Designing a minibinder against a thioesterase domain-containing protein

The target was a thioesterase domain-containing protein, of which the sequence used here may represent a single domain.

Target sequence: MKKDALAGHLGIKLLEVKSGYAKATVKITKQLLNGAGVTHGGTIFSLADVVLAAASNSHGPLALALDVNIHFLKTTKEGAILTATATEDNLTRKTGLYRMEVKDDRDTLIAIAEGLVYRMDN

The starting minibinder had 64 residues: RKFKTAREMAVYFLRQNGIPYTVPEGLTEPEEIRKSVEKYLEENESPQALIAFYANVMAYESEQ

Structure prediction before any mutation:
């Protein structure tokens, strides 16, 4: 998203947004690696956060993340293309619950996250 | 939830968030309407409001 400076800096591209759903991708460059030479967990988290923000804010009301947890399941390396999706597990007037999956270009699940958001009232 | 026009989507977004901006009546092109709202949000609202507006624009466009 063009107004998300961190996402722009990392090269994250938002591919699709529907009500309660979002999809984004990033190509892993050398600058996105950690000290061990594999994809930085922060890169993966940022990709998940982008789809969480887009999906949760797609219903009109502003939504802010209250809690996000993430599990890193497999490493990836420079050249990998990662795709994240956010899907809506629950929506109430005040809260939204989202599941995010991050996969590589071979459709391997590399991370899974859960995000709880607060939906702002007018 | 599904909007017939970009104006309808923008008005809904603004009302849902208590944002006191009125989209000028003469704007008919979706891009003109989007840019009008973006400019107002950049000048008068939080960065969060702008990010949220973009999410709604994308959802609207995907559903056309």
């Amino acid at each position: 998203m063009k107004k998300d400076a961190l996402a722009g800096h990392l090269g994250i591209k938002l591919l699709e947004v529907k009500s309660g759903y979002a999809k984004a991708t990033v190509k892993i460059t050398k600058q996105l690696l950690n000290g061990a030479g594999v994809t930085h967990g922060g890169t993966i988290f940022s990709l998940a956060d982008v789809v969480l923000a887009a999906a949760s804010n797609s219903h009109g009301p502003l939504a802010l993340a209250l809690d996000v947890n993430i599990h890193f399941l497999k490493t990836t390396k420079e050249g990998a293309i990662l795709t994240a999706t956010a899907t809506e597990d629950n929506l109430t007037r005040k809260t939204g619950l989202y599941r995010m999956e991050v996969k590589d270009d071979r459709d391997t699940l590399i991370a899974i996250a859960e995000g709880l958001v607060y939906r702002m009232d007018n | 939830r599904k909007f017939k026009t970009a104006r309808e989507m923008a008005v809904y977004f603004l009302r849902q968030n208590g944002i006191p901006y009125t989209v000028p009546e003469g704007l008919t092109e979706p891009e003109e309407i989007r840019k009008s709202v973006e400019k107002y949000l950049e000048e008068n609202e939080s960065p969060q409001a702008l990010i949220a507006f973009y999410a709604n624009v994308m959802a609207y466009e995907s559903e056309q």

The site on the target comprised its N-terminus, a strand carrying Leu14, Val17 and Lys18, a helix carrying Ala54 and Asn57, and the loop from Ser58 to Leu62. The binder laid its third helix across this surface, while its first helix met the loop. All the structures and effects on binding described here came from computation, and none was measured in an experiment. Edits always refer to the binder, and target residues are identified as such.

1. The first mutant combined Ala52→Gln and Tyr54→Arg in the third helix. Ala52 had rested against target Asn57 and Leu62, and Tyr54 against target Met1. It ranked far lower than the start, which remained the running best. The binder could not be placed reliably, so there were no new contacts to read. Glutamine may have been too large for the alanine's space, but the edits were not separated.

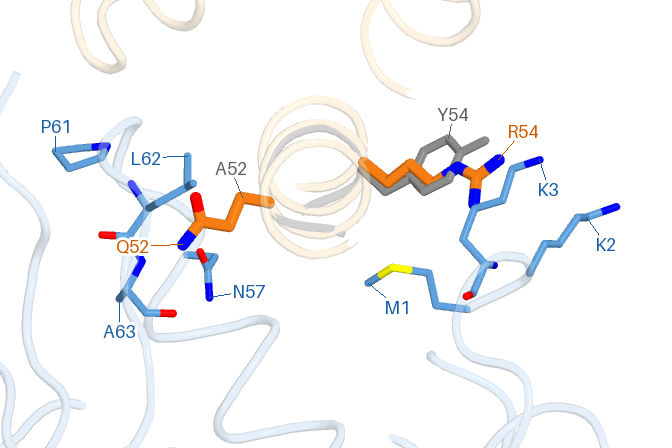
Ala52→Gln and Tyr54→Arg are laid onto the earlier pose near target Met1, Asn57 and Leu62, with old side chains gray, new ones orange and target residues blue. Throughout, dashed lines are the polar contacts of just the one model drawn; only those that persist from model to model count as bonds in the text.

2. Next came Phe13→His, Asn56→Gly and Ser62→Arg. Phe13, in the first helix, had touched target Gly60 and Leu62. In the third, Asn56 had hydrogen-bonded to the target backbone at Asn57 and Gly60, and Ser62 at Val17. These edits were predicted to impair binding severely and were dropped. No dependable pose emerged. Glycine has no side chain to make asparagine's bonds, which was one plausible cause.

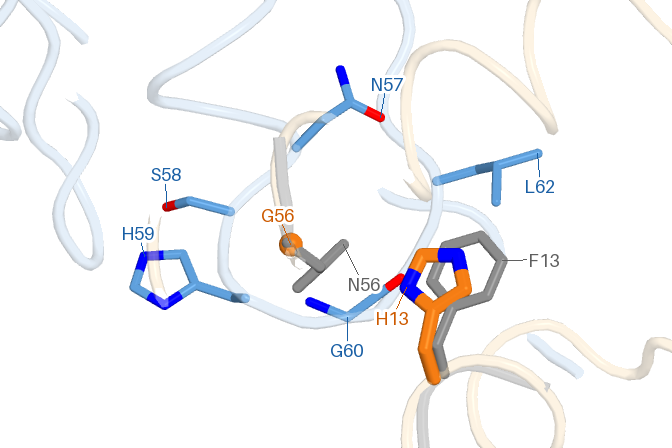
Asn56→Gly and Phe13→His are overlaid on the earlier pose beside target Asn57, Gly60 and Leu62.

3. Ile51→Phe changed a third-helix residue that had made no lasting contact with the target. The mutant ranked far higher and became the running best. The new ring lay against target Met1, Lys3, Ala53 and Ala54, although binder Phe13 and Ala52 let go of target Leu62. Phenylalanine probably reached a nonpolar patch, left accessible by the small alanines, that isoleucine could not cover.

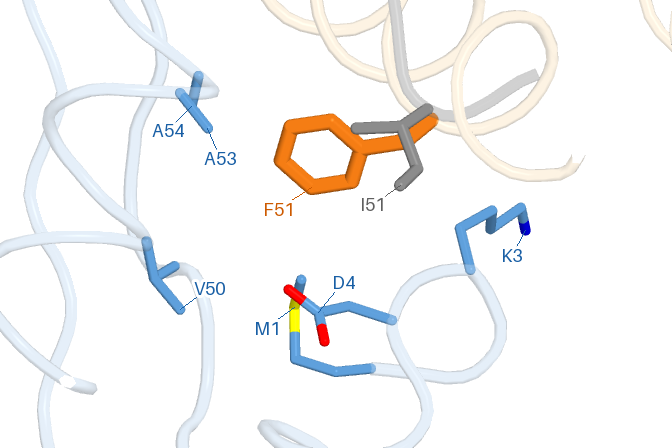
Ile51→Phe is shown with target Met1, Lys3, Ala53 and Ala54.

4. With Phe51 in place, Tyr12→Ser, Asn56→Gln and Met58→Phe were tried together. Tyr12 had touched target Gly60, Asn56 had bonded to the target backbone, and Met58 had lain along target Leu14, Glu16 and Val17. This combination ranked far below the running best. Its position on the target was uncertain. A longer amide at 56 or a rigid ring at 58 may have fitted poorly.

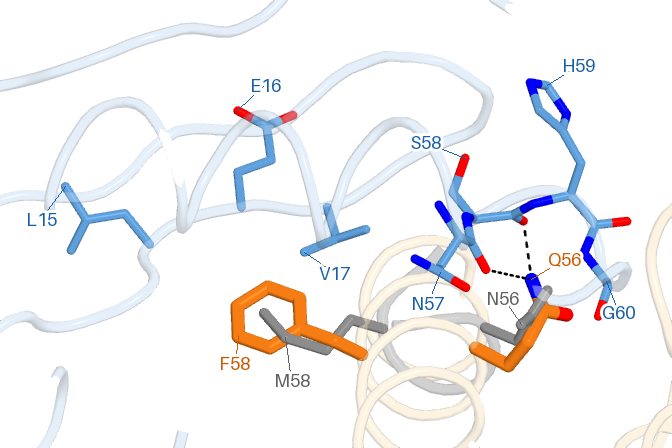
Met58→Phe and Asn56→Gln appear with target Glu16, Val17, Asn57 and Gly60.

5. Phe51→Tyr added a hydroxyl to the ring that had touched target Met1, Lys3, Ala53 and Ala54. It was predicted to impair binding, so phenylalanine stayed. Tyrosine still met the alanines and hydrogen-bonded to the backbone of target Ala54, but lost target Met1 and Lys3. The new bond perhaps failed to repay the lost packing and the cost of taking a hydroxyl out of water.

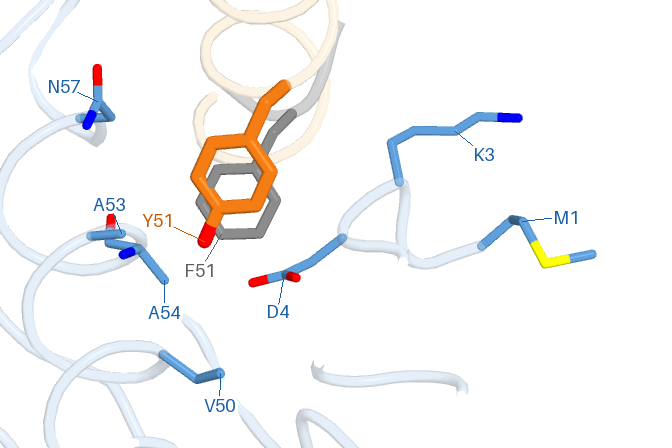
Phe51→Tyr is drawn among target Met1, Lys3, Ala53 and Ala54.

6. The next mutant carried Arg1→Tyr at the N-terminus, with Gln16→Ile and Asn17→Met in the first helix. Arg1 and Gln16 had only grazed the target, whereas Asn17 had hydrogen-bonded to its backbone at Gly60 and Leu62. The mutant ranked far lower and was set aside. No trustworthy arrangement was found, possibly because methionine cannot reproduce an amide's hydrogen bonds.

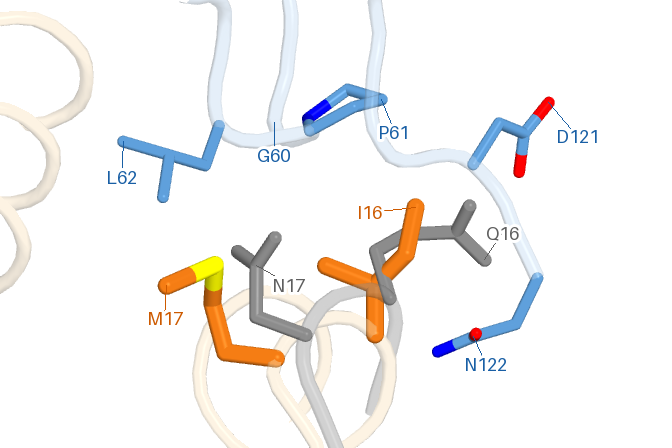
Asn17→Met and Gln16→Ile are shown near target Gly60, Pro61, Leu62 and Asn122.

7. Pro47→Asp and Ala55→Ile both fell in the third helix. Pro47 had brushed target Lys3, and Ala55 had sat against target Ala54 and Asn57. The pair was predicted to improve binding, and both entered the running best. Asp47 formed a salt bridge with target Lys3, while Ile55 kept the alanine's partners and added target Val17 and Ser58. Either the charge pairing or fuller packing between the target's strand and helix could have explained the gain.

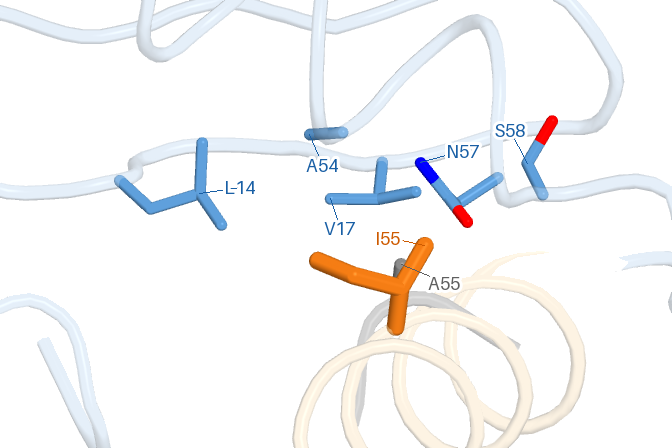
Ala55→Ile is seen with target Val17, Ala54, Asn57 and Ser58.

8. Then came Glu38→Ser, Ala49→Met and Tyr54→Arg. Glu38, in the second helix, had no regular partner on the target, Ala49 had skimmed target Leu62, and Tyr54 by now leaned on target Lys2. The mutant ranked higher, and all three edits were carried forward. Met49 settled against target Leu62, Arg54 met target Met1, and Ser38 stayed out of the interface. Methionine against leucine was a plausible hydrophobic gain, though it was not isolated. Arginine's acceptance here also cast suspicion on Gln52 in the first mutant.

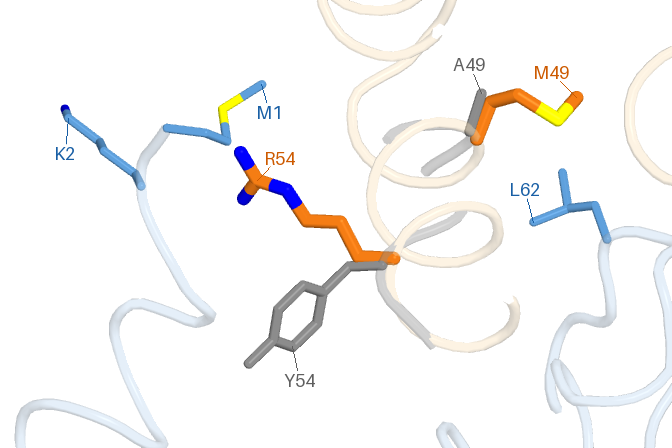
Tyr54→Arg and Ala49→Met appear beside target Met1, Lys2 and Leu62.

9. Glu42→Val, Arg54→Tyr and Ile55→Tyr followed. Glu42, in the second helix, no longer held its initial salt bridge to target Lys3. Arg54 had touched target Met1, and Ile55 had nestled among target Val17, Ala54, Asn57 and Ser58. The result ranked far lower than the running best and lacked a credible pose. Since tyrosine had been accommodated at 54 before, crowding by the ring at 55 seemed the likelier explanation.

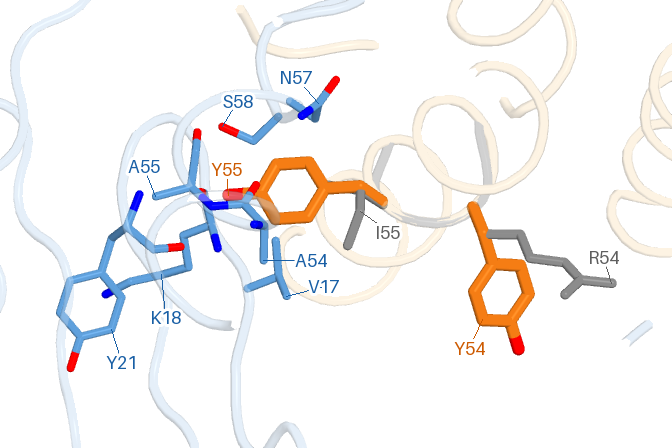
Ile55→Tyr and Arg54→Tyr are laid onto the earlier pose near target Val17, Ala54, Asn57 and Ser58.

10. Another mutant joined Asn17→Lys, Glu42→Lys and Glu63→Leu. Asn17 had bonded to the target loop, Glu42 had no persistent contact, and Glu63, at the end of the third helix, had hydrogen-bonded to target Ser19. Binding was predicted to be greatly impaired, and nothing was kept. The complex could not be modelled with confidence. Disrupted hydrogen bonding at 17, at 63 or at both may have been responsible.

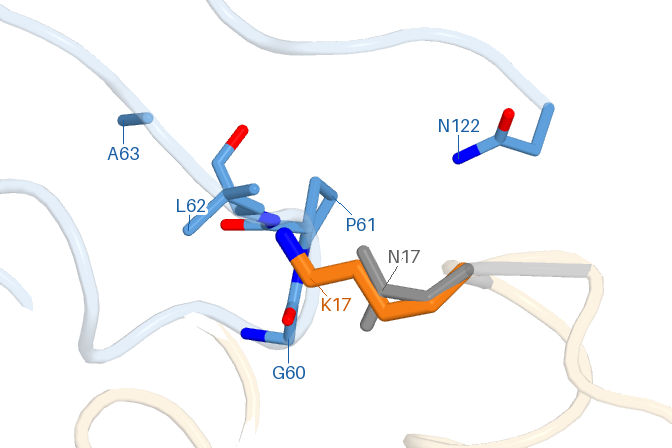
Asn17→Lys is overlaid on the earlier pose with target Gly60, Pro61, Leu62 and Asn122.

11. Arg34→Tyr in the second helix and Val57→Ala in the third replaced residues that had not consistently touched the target. The mutant ranked about the same, leaving the running best in place. Neither new side chain engaged the target, which probably explained the indifference.

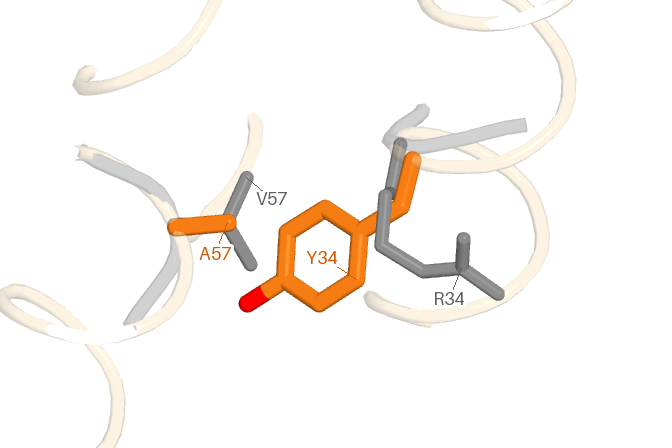
Arg34→Tyr and Val57→Ala are shown with no target residue near enough to draw.

12. Asn17→His was made alone. The asparagine had hydrogen-bonded to the backbone of target Gly60 and Leu62, touched target Pro61, and bonded through its own backbone to target Asn122. The mutant ranked far lower, so Asn17 remained. Histidine kept the bond to target Gly60 and lay against target Pro61 and Leu62, but the other bonds disappeared. This suggested that the loop needed the particular geometry of asparagine, beyond mere polarity.

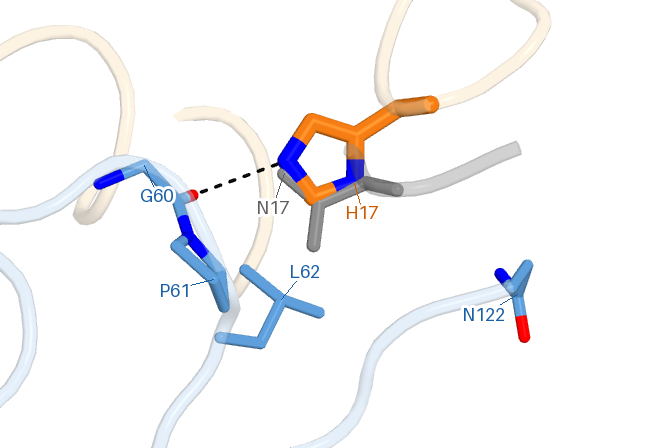
Asn17→His is drawn beside target Gly60, Pro61, Leu62 and Asn122.

13. Asn17→Trp was paired with Asp47→Asn. Asn17 had held the target loop's backbone, while Asp47 no longer had a stable contact in the running best. A large impairment of binding was predicted, and both edits were discarded. The binder found no convincing placement. A bulky indole replacing the small amide was the more natural suspect, although the lost charge could have contributed.

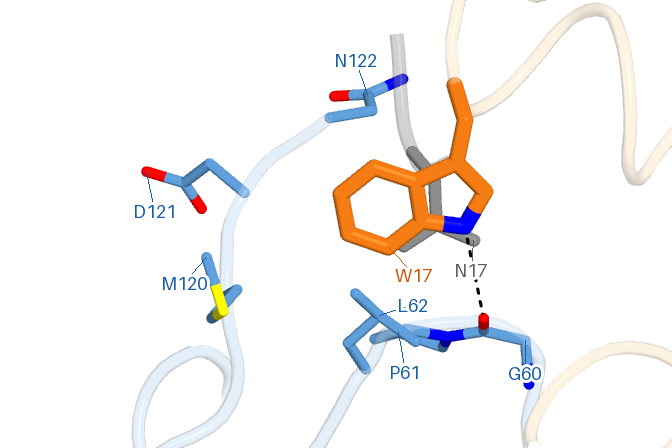
Asn17→Trp appears with target Gly60, Pro61, Leu62 and Asn122.

14. Gln16→Ser, Asn56→Asp and Glu63→Asp came together. Gln16 had rested on target Pro61, Asn56 had bonded to the backbone of target Asn57 and Gly60, and Glu63 to target Ser19. The mutant ranked far below the running best, with no reliable pose to inspect. Aspartate resembles asparagine in shape, but its side chain cannot donate hydrogen bonds to backbone carbonyls. That may have mattered, as may the shortening at 16 and 63.

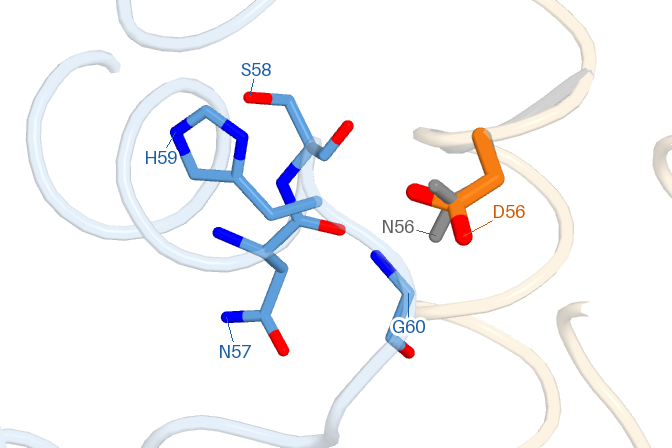
Asn56→Asp is laid onto the earlier pose beside target Asn57, Ser58, His59 and Gly60.

15. Ile55→Thr put a smaller, polar side chain where isoleucine had touched target Val17, Ala54, Asn57 and Ser58. It ranked lower and was not retained. Threonine kept these neighbours except target Val17. Its hydroxyl was probably less suited to this partly nonpolar space.

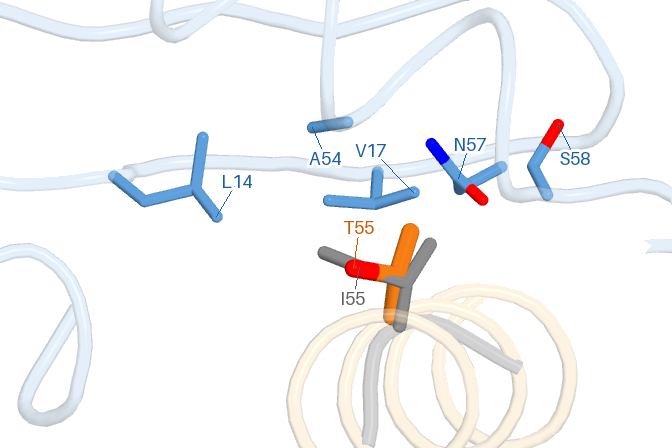
Ile55→Thr is shown among target Val17, Ala54, Asn57 and Ser58.

16. Ile55→Val trimmed a carbon from the same isoleucine, wedged between the target's strand and helix. Predicted binding was essentially unchanged, and the running best kept Ile55. Valine also lost target Val17, so that contact appeared dispensable. Because valine and threonine have similar shapes, the comparison pointed to polarity as threonine's problem.

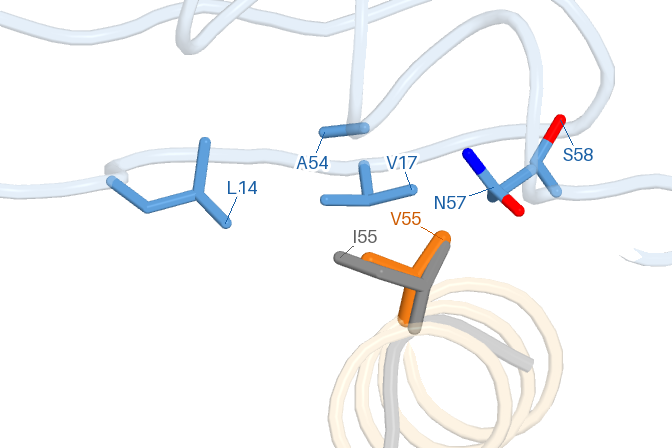
Ile55→Val is seen beside target Val17, Ala54, Asn57 and Ser58.

17. Ile55→Glu brought a charge to that same position, against target Val17, Ala54, Asn57 and Ser58. It was predicted to impair binding sharply, and isoleucine stayed. Glutamate touched only target Ala54 and Asn57, and a salt bridge from binder Asp47 to target Lys2 did not compensate. Partly burying a carboxylate was probably costlier still than burying a hydroxyl.

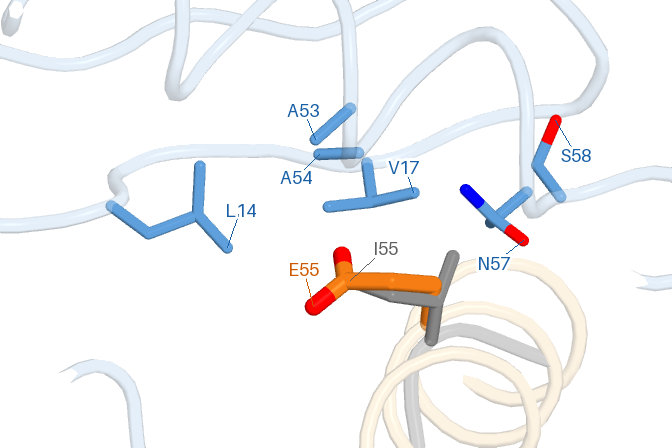
Ile55→Glu is drawn with target Val17, Ala54, Asn57 and Ser58.

18. Met49→Val accompanied Asn56→Gln. Met49 had lain against target Leu62, while Asn56 had bonded to the backbone of target Asn57 and Gly60 and touched target Ser58. The mutant ranked far lower and was dropped. Val49 still reached target Leu62, but Gln56 retained only the bond to target Gly60. Glutamine's extra carbon likely misplaced the amide, though a cost from valine could not be excluded.

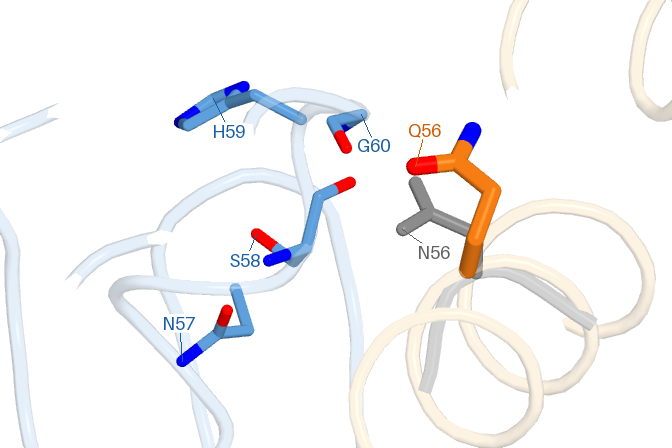
Asn56→Gln appears beside target Asn57, Ser58, His59 and Gly60.

The best design overall was the eighth mutant, which ranked far higher than the start and had a confidently predicted interface. It carried Glu38→Ser, Pro47→Asp, Ala49→Met, Ile51→Phe, Tyr54→Arg and Ala55→Ile.

Final sequence: RKFKTAREMAVYFLRQNGIPYTVPEGLTEPEEIRKSVSKYLEENESDQMLFAFRINVMAYESEQ

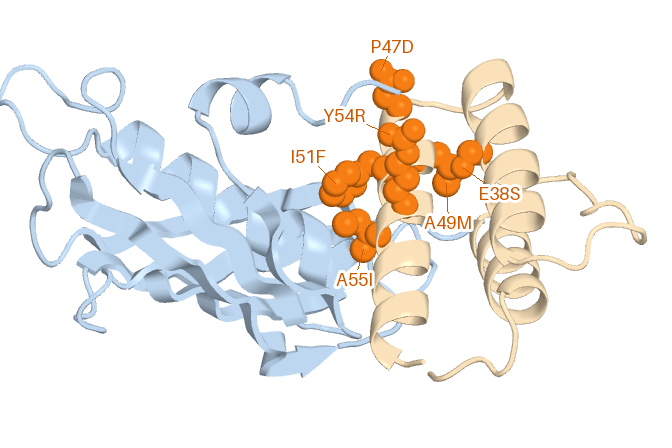
The whole final complex is shown with the target pale blue, the binder pale orange, and side chains that differ from the start as orange spheres.

So what did this target want from a binder? The predictions favored asparagines at binder positions 17 and 56, hydrogen-bonding to the target backbone from Asn57 to Leu62. Every mutant that replaced either ranked far lower, although only 17 was tested alone. They also favored nonpolar packing on the target helix, with phenylalanine at binder position 51 and isoleucine or valine at 55.

The evidence was less direct for the surrounding binder residues: Met49 and a small Ala52 against target Leu62, Arg54 by target Met1, Met58 along the target strand, and Ser62 and Glu63 bonding to target Val17 and Ser19. The predictions argued against a hydroxyl on the ring at 51, a polar or charged side chain at 55, probably extra bulk at 52 or a large ring at 55, and even close substitutes for the two asparagines.